# Nanobody mutations at a charged helical surface

A protein surface that mixes nonpolar and charged side chains poses a double problem. A binder must shield the nonpolar groups from water while giving any charges it covers either a partner or continued access to solvent. The site examined here, a largely helical face of the plasmid stabilization system protein from Myxococcota, was of this kind, and the binder was a nanobody (VHH).

Target sequence: MRLRFHPLARIEYVEAIVYLEQRREGYGERFEAEVDAVLDRARHFPRSGAQVPGFPSQVDVRAFPLRVFRYTLMVGFEGDSAVVYAVAHQQRRPSYWKDRA

Starting nanobody sequence: EVQLVESGGGLVQPGGSLRLSCAASRFTSSILWLYWVRQAPGKGLEWVSEIEVDENTKKYPDSVKGRFTISRDNAKNTLYLQMNSLRPEDTAVYYCAALARVKRRSRSYIWVYYRGQGTLVTVSS

Predicted starting complex, target first:
Amino acid sequence: MRLRFHPLARIEYVEAIVYLEQRREGYGERFEAEVDAVLDRARHFPRSGAQVPGFPSQVDVRAFPLRVFRYTLMVGFEGDSAVVYAVAHQQRRPSYWKDRA
Amino acid sequence: EVQLVESGGGLVQPGGSLRLSCAASRFTSSILWLYWVRQAPGKGLEWVSEIEVDENTKKYPDSVKGRFTISRDNAKNTLYLQMNSLRPEDTAVYYCAALARVKRRSRSYIWVYYRGQGTLVTVSS
């Protein structure tokens, strides 16, 4: 399964890393490691994420919360492709990212 | 450290054109992506163009494809956005941005994000 980041999700990912490293040295690397692990699980087990409603039937959008950091990865699956639509801090408005899909 | 400064914004009529410029203090080899993004009043951030630097691959969302063109001039350390056939919904503050992966002395890499202060584009009769 091919997985890529939506451009705004990539920006959010890097912003999160920079923010967390400023909070504490080493947190950026730990965040990267947790994101890698969650995305690996999402690629192998797409249905393990909580389904996000409001999308066409060809696109299955799932939420994958991180355990250590207060972020959720929003991943859309279509065929053999996956797109990370958001790296969302859990305090942000729900659904702010939905028009990316 | 890279600093980005946008210019070229202004008021233009529907159907008109503008070229935005983004002066960088330097383009470094650590930069992996260059962007134009925009934010309309009361709305979230929207991506409008991307260059993946190593492949020189340019991407656009459907909302601007065929109307907007991203380009760069490495000799001048400048990123451009040519905007044609402008519509009222293109009204926004436009920002240039860069994502870089910089090697530290500890042999690990860190991500760095640069963004300018923005330039206002208003498309109105």

All structures, and every judgment of stronger, weaker or unchanged binding, came from computation rather than experiment. Residues were numbered sequentially along each chain, without an antibody numbering scheme. Each mutant was made from and compared with the baseline, the best design up to that point. All mutations were in the nanobody.

## CDR3 and neighboring loops

In CDR3, Arg107 to Gly was combined with Tyr113 to Leu. Arg107 had no stable contact with the target, whereas Tyr113 had rested against target Ile11 and Glu15. The pair was predicted to strengthen binding, and both mutations entered the baseline. Leu113 kept the contact with Glu15, Gly107 made none, and new salt bridges joined binder Arg104 to target Glu21 and binder Arg115 to target Glu15. A smaller side chain or a more flexible loop may have let these charges meet, but the two contributions could not be separated.

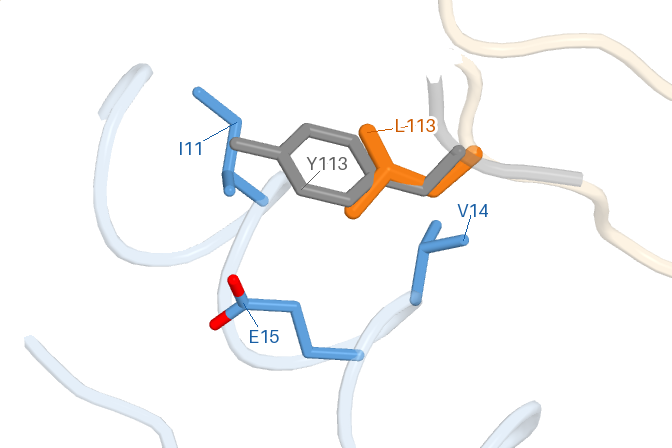
Tyr113 to Leu beside target Ile11, Val14 and Glu15, with the old side chain in gray, the new one in orange and target residues in blue. The close-ups each come from a single predicted structure, whose polar contacts are dashed; the description keeps to bonds found in a majority of the models.

Arg104 to Tyr replaced a side chain that formed salt bridges with target Glu21 and Glu29. This mutation was predicted to weaken binding and was not kept. Tyrosine made a hydrogen bond to Glu21, but a neutral hydroxyl was probably a poor substitute for a positive charge between carboxylates.

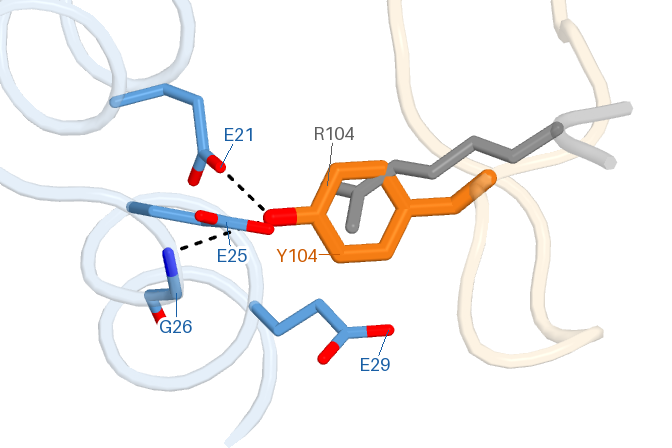
Arg104 to Tyr near target Glu21, Glu25, Gly26 and Glu29.

Glu50 to Arg in CDR2 was paired with Tyr109 to Trp in CDR3. Glu50 had formed a salt bridge with target Arg10, and Tyr109 had only grazed target Glu29 and Glu32. Binding was predicted to weaken greatly, so the baseline stood. No reliable bound arrangement emerged. Repulsion between the new arginine and target Arg10 was a plausible cause, although the bulkier tryptophan could also have contributed.

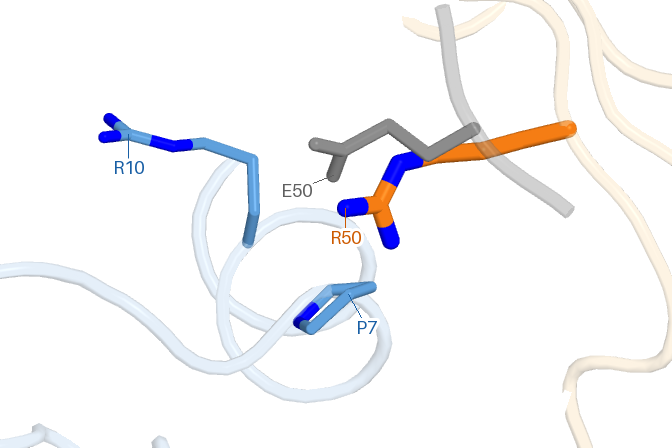
Glu50 to Arg with target Pro7 and Arg10.

Val112 to Ile and Leu113 to Asn altered adjacent CDR3 residues, the former in light contact with target Val14 and the latter packed against target Glu15. Together they were predicted to weaken binding sharply and were discarded. Ile112 had no lasting contact, Asn113 merely brushed target Val14, Glu15 and Val18, and binder Leu45 lost its packing on target Leu8. A polar amide may have been ill suited to this partly nonpolar stretch of helix, though it was not tested alone.

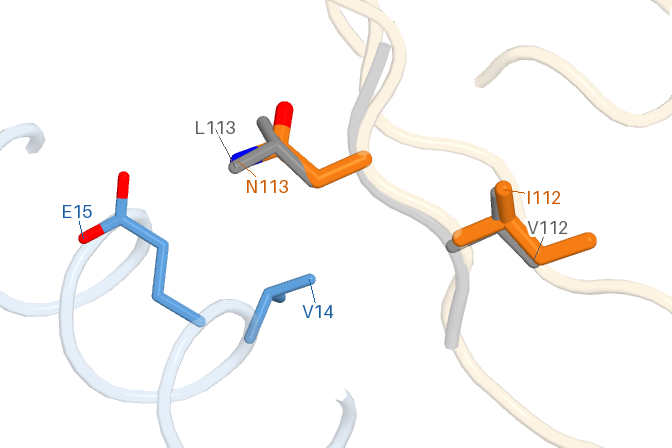
Leu113 to Asn and Val112 to Ile beside target Val14 and Glu15.

Another mutant carried Glu52 to Asp and Arg101 to Tyr. Glu52 had no regular partner, while Arg101 had made a salt bridge with target Glu32. The prediction was for much weaker binding, and neither mutation was retained. Neither new residue engaged the target, and the hydrogen bond from binder Ser108 to target Glu29 disappeared. Loss of the charge pair seemed the likelier cause, since position 52 had offered no direct contact to lose.

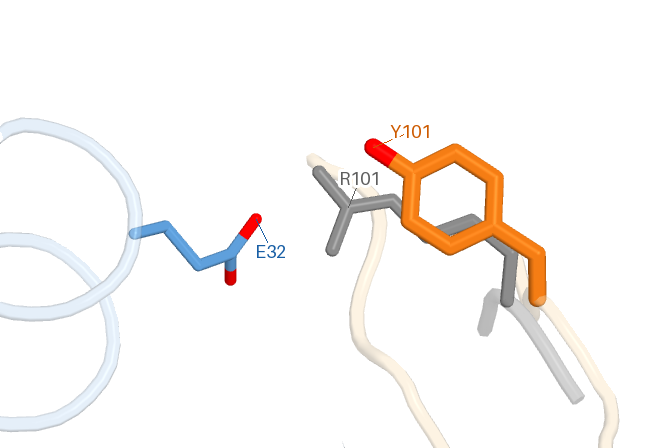
Arg101 to Tyr with target Glu32.

## Around target Arg10 and the flanking glutamates

Trp33 to Glu in CDR1 accompanied Val112 to Leu. The tryptophan had lain against target Arg10, and the valine had just reached target Val14. Predicted binding was essentially unchanged, and the baseline was kept. Glu33 formed a salt bridge with Arg10, while Leu112 lightly touched target Val14 and Val18. Arg10 also gained packing from binder Trp111 but lost its interactions with binder Tyr35, Glu50 and Leu99. The new contacts therefore appeared to replace existing ones with no net benefit.

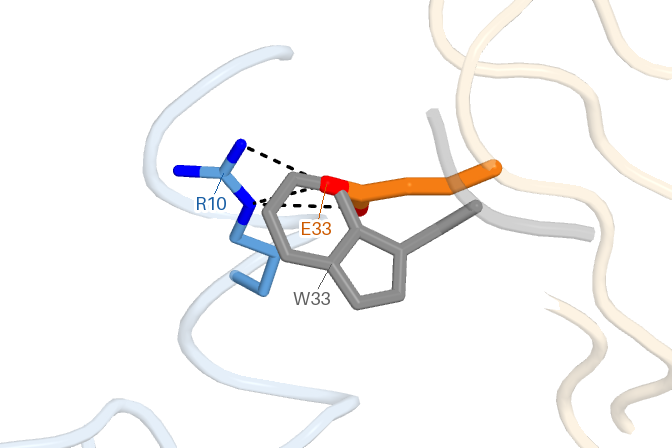
Trp33 to Glu beside target Arg10.

Leu99 to Lys was tested with Arg104 to Tyr. Leu99, in CDR3, had nestled against target Arg10, Ile11 and Val14, and Arg104 had bridged target Glu21 and Glu29. This combination was predicted to weaken binding severely and was dropped. The complex could not be modelled with confidence. Lysine presumably brought a positive charge to a nonpolar patch beside an arginine, compounding a mutation at position 104 that was already unfavorable alone.

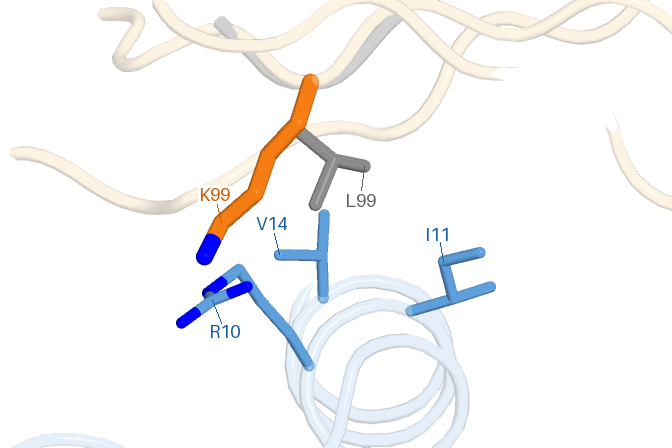
Leu99 to Lys near target Arg10, Ile11 and Val14, with the mutant laid onto the baseline pose.

Tyr35 to Glu and Glu50 to Ala both changed partners of target Arg10. Tyr35, in CDR1, had hydrogen-bonded to it while covering target Pro7 and Ile11, and Glu50 had paired with its charge. The mutations were predicted to weaken binding and were not adopted. The nanobody took a different pose, with Glu35 hydrogen-bonded to target Gln22 and Ala50 lacking a steady contact. Removing the ring and the salt bridge together may have left too little to hold the original orientation.

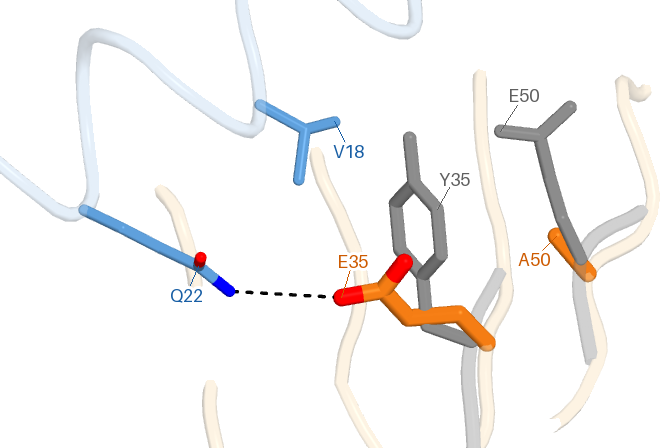
Tyr35 to Glu and Glu50 to Ala with target Val18 and Gln22, the baseline nanobody being laid onto the mutant's pose.

Tyr35 to Pro was combined with Arg104 to Tyr, replacing the ring that met target Pro7, Arg10 and Ile11 and the charge that met target Glu21 and Glu29. A large weakening of binding was predicted, leaving the baseline in place. Neither new residue held a contact. Target Arg10 exchanged binder Glu50 for Glu52 as its salt-bridge partner, and binder Trp33 settled on target Pro7 and Ile11 as Leu99 lost contact with Ile11. Proline may have distorted the local backbone, adding to the cost of losing Arg104.

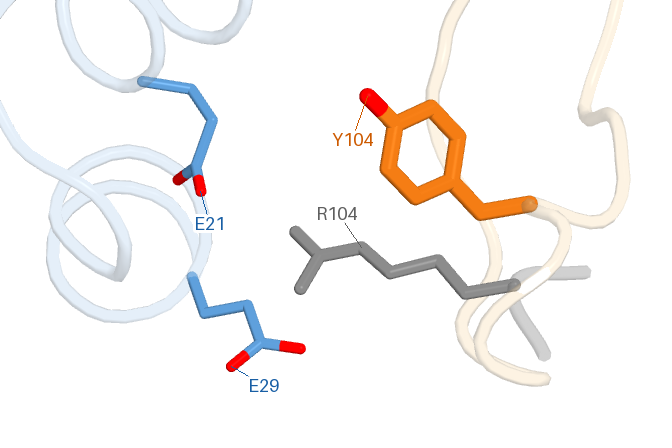
Arg104 to Tyr with target Glu21 and Glu29.

Arg104 to Leu and Ser108 to Thr changed the residues that supplied, respectively, the salt bridges to target Glu21 and Glu29 and a hydrogen bond to Glu29. Binding was predicted to weaken, and the mutant was set aside. Leu104 found no stable partner, and Thr108 only skimmed Glu29. As with tyrosine at position 104, the result suggested that this acidic patch favored a positive charge, although the threonine may have shared responsibility.

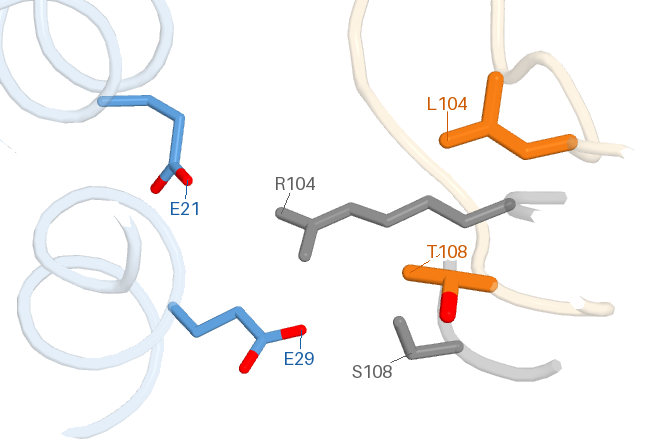
Arg104 to Leu and Ser108 to Thr near target Glu21 and Glu29.

## The face formed by target Pro7, Ile11 and Val14

Leu99 to Ile exchanged the side chain lying on target Arg10, Ile11 and Val14 for its isomer. The mutation was predicted to strengthen binding and joined the baseline. Ile99 touched the same residues, while binder Trp111 gained a hydrogen bond to target Glu32 and binder Ser108 lost its bond to target Glu29. Branching closer to the backbone may have improved the fit or shifted CDR3, but the contacts alone did not settle the reason.

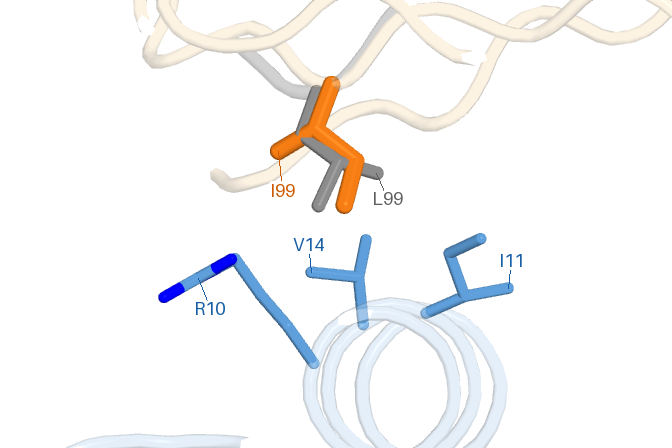
Leu99 to Ile against target Arg10, Ile11 and Val14.

Tyr35 to Phe removed the hydroxyl from a residue that hydrogen-bonded to target Arg10 and packed on target Pro7 and Ile11. Weaker binding was predicted, so tyrosine stayed. Phe35 preserved the packing without the hydrogen bond. Elsewhere, binder Lys59 approached the like-charged target Arg4, and binder Trp111 gained contact with target Tyr13 while losing its bond to target Glu32. The penalty could have arisen from these wider shifts and could not be assigned simply to the missing bond with Arg10.

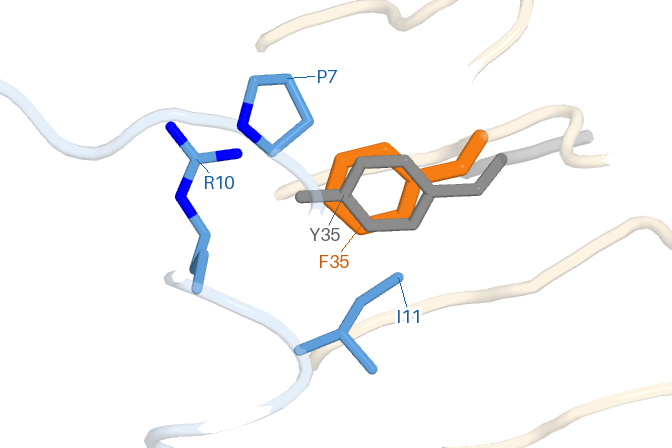
Tyr35 to Phe with target Pro7, Arg10 and Ile11.

Arg101 to Tyr was paired with Leu113 to Thr. The arginine had formed a salt bridge with target Glu32, and the leucine had leaned on target Glu15. These mutations were predicted to weaken binding and were not carried forward. Tyr101 again made no steady contact, whereas Thr113 packed against target Val14. Both mutants containing Tyr101 thus pointed to a role for the salt bridge, though neither isolated it.

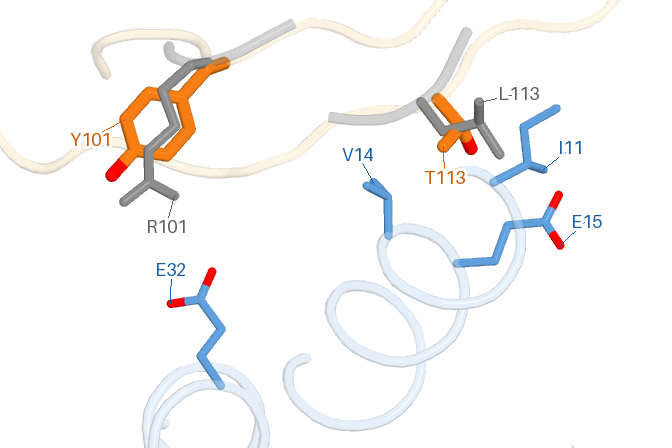
Leu113 to Thr and Arg101 to Tyr with target Ile11, Val14, Glu15 and Glu32.

Tyr35 to Leu put an aliphatic side chain in place of the ring that contacted target Pro7, Arg10 and Ile11. It was predicted to leave binding about the same, and the baseline did not change. Leu35 touched Pro7 and Ile11 only lightly, but binder Glu50 now packed on Pro7, perhaps compensating. Binder Trp111 again traded its bond to target Glu32 for contact with target Tyr13. Because leucine also lacked the hydroxyl, the hydrogen bond to Arg10 appeared dispensable, and the contacts did not fully explain why phenylalanine had fared worse.

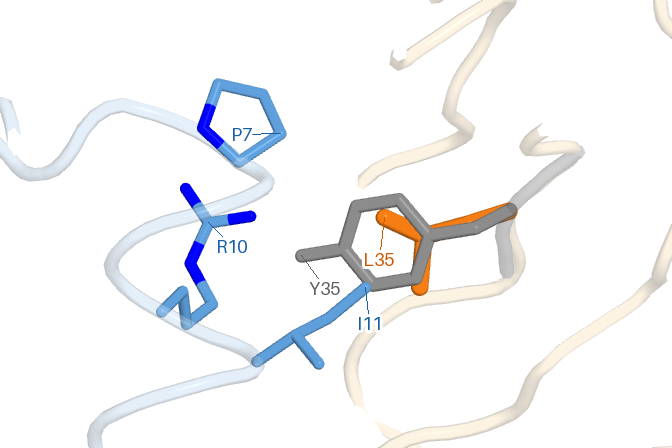
Tyr35 to Leu with target Pro7, Arg10 and Ile11.

Ile99 to Glu and Arg101 to Lys altered the residue packed against target Arg10, Ile11 and Val14 and the one paired with target Glu32. They were predicted to weaken binding greatly and were rejected. No dependable pose was obtained. Since lysine preserved the positive charge, the cost of burying a carboxylate against nonpolar side chains seemed the more likely cause, although lysine's shorter reach might also have mattered.

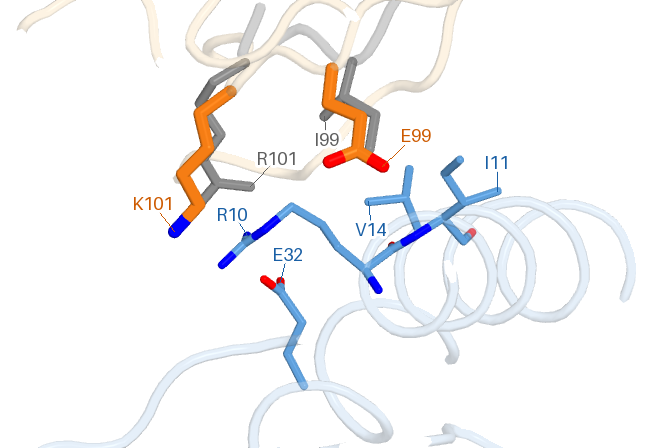
Ile99 to Glu and Arg101 to Lys with target Arg10, Ile11, Val14 and Glu32.

Trp33 to Gln was introduced with Ile99 to Phe. Both original residues had packed on target Arg10, and Ile99 had also covered target Ile11 and Val14. Predicted binding was far weaker, and the baseline remained. The nanobody could not be placed reliably. A rigid phenyl ring may have been too large for a space that accepted leucine and isoleucine, while glutamine removed a broad packing surface at position 33.

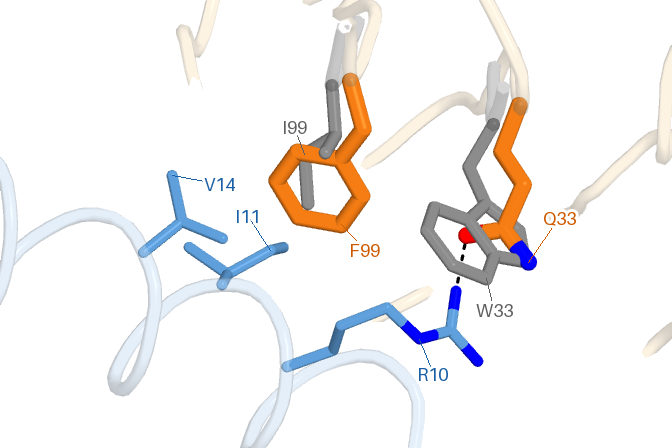
Ile99 to Phe and Trp33 to Gln with target Arg10, Ile11 and Val14.

Tyr35 to Phe was combined with Glu50 to Pro. Tyr35 had covered target Pro7 and Ile11, and both residues had made polar contacts with target Arg10. The pair was predicted to weaken binding severely and was not kept. Its bound arrangement was too uncertain to assign contacts. Phe35 had been unfavorable alone, and proline probably added to this by removing a charge and disturbing the strand leading into the CDR2 loop.

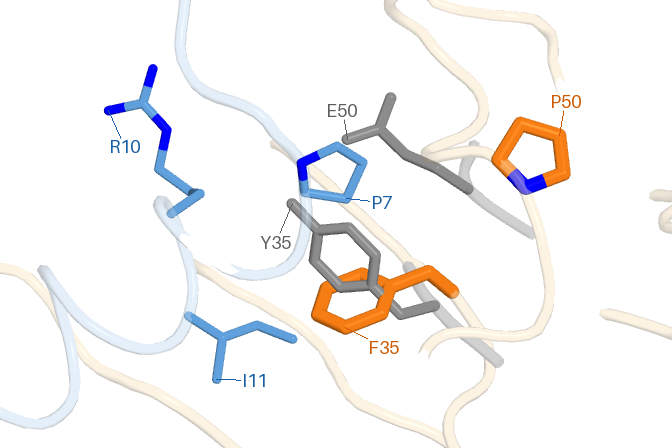
Tyr35 to Phe and Glu50 to Pro with target Pro7, Arg10 and Ile11.

Trp33 to Tyr and Val112 to Thr replaced the ring lying on target Arg10 and the side chain grazing target Val14. Together they were predicted to strengthen binding, and the mutant became the baseline. Tyr33 still packed on Arg10, and Thr112 lightly touched target Val14 and Val18. Binder Ser108 regained its hydrogen bond to target Glu29, and binder Ile110 gained packing on target Ile17 and Glu21. Meanwhile, binder Tyr35 lost its bond to Arg10 and binder Leu113 its packing on target Glu15. A better-seated CDR3 may have outweighed these losses, but neither mutation could be credited alone.

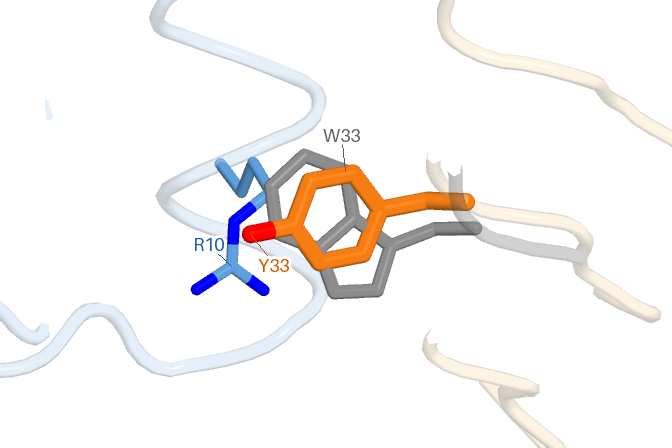
Trp33 to Tyr beside target Arg10.

## The interface as a whole

The best design in the series carried Trp33 to Tyr, Leu99 to Ile, Arg107 to Gly, Val112 to Thr and Tyr113 to Leu. It was predicted to bind far more strongly than the starting nanobody, and its interface was modelled with confidence.

Its sequence: EVQLVESGGGLVQPGGSLRLSCAASRFTSSILYLYWVRQAPGKGLEWVSEIEVDENTKKYPDSVKGRFTISRDNAKNTLYLQMNSLRPEDTAVYYCAAIARVKRRSGSYIWTLYRGQGTLVTVSS

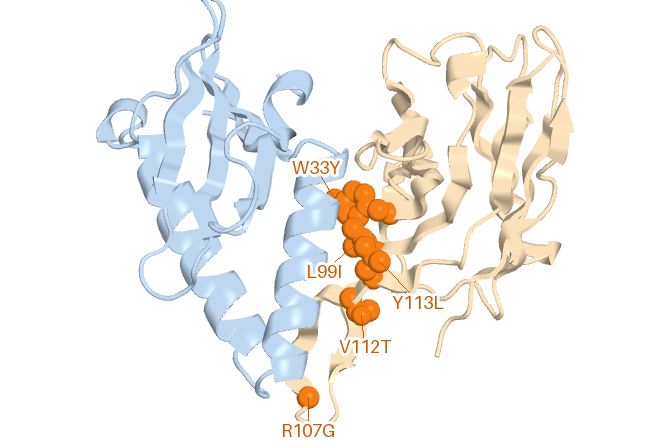
The whole final complex, with the target in pale blue, the nanobody in pale orange and side chains that differ from the start as orange spheres.

The predictions favored a closely fitted nonpolar center. Binder Ile99 covered target Arg10, Ile11 and Val14, and was the only improvement traced to a single mutation. Around it, binder Tyr33 lay on target Arg10, Tyr35 on Pro7 and Ile11, and Leu113 on Ile11. Framework Leu45 and Trp47 covered target Leu8, while binder Ile110 and Trp111 extended the packing to target Ile17. For the target's glutamates, the favored design supplied positive partners, pairing binder Arg101 with Glu32, Arg104 with Glu21 and Glu29, and Arg115 with Glu15. The evidence was most direct for Arg104.

The predictions disfavored neutral replacements for Arg104 and phenylalanine at position 35, although leucine was tolerated there. With less certainty, because the mutations came in pairs, they also argued against charged or aromatic residues at 99, tyrosine at 101, small polar residues at 113, glutamate or proline at 35, and arginine, alanine or proline in place of Glu50. Overall, they favored a compact, branched nonpolar side chain at the center, aromatic packing beside it and arginines facing the acidic rim.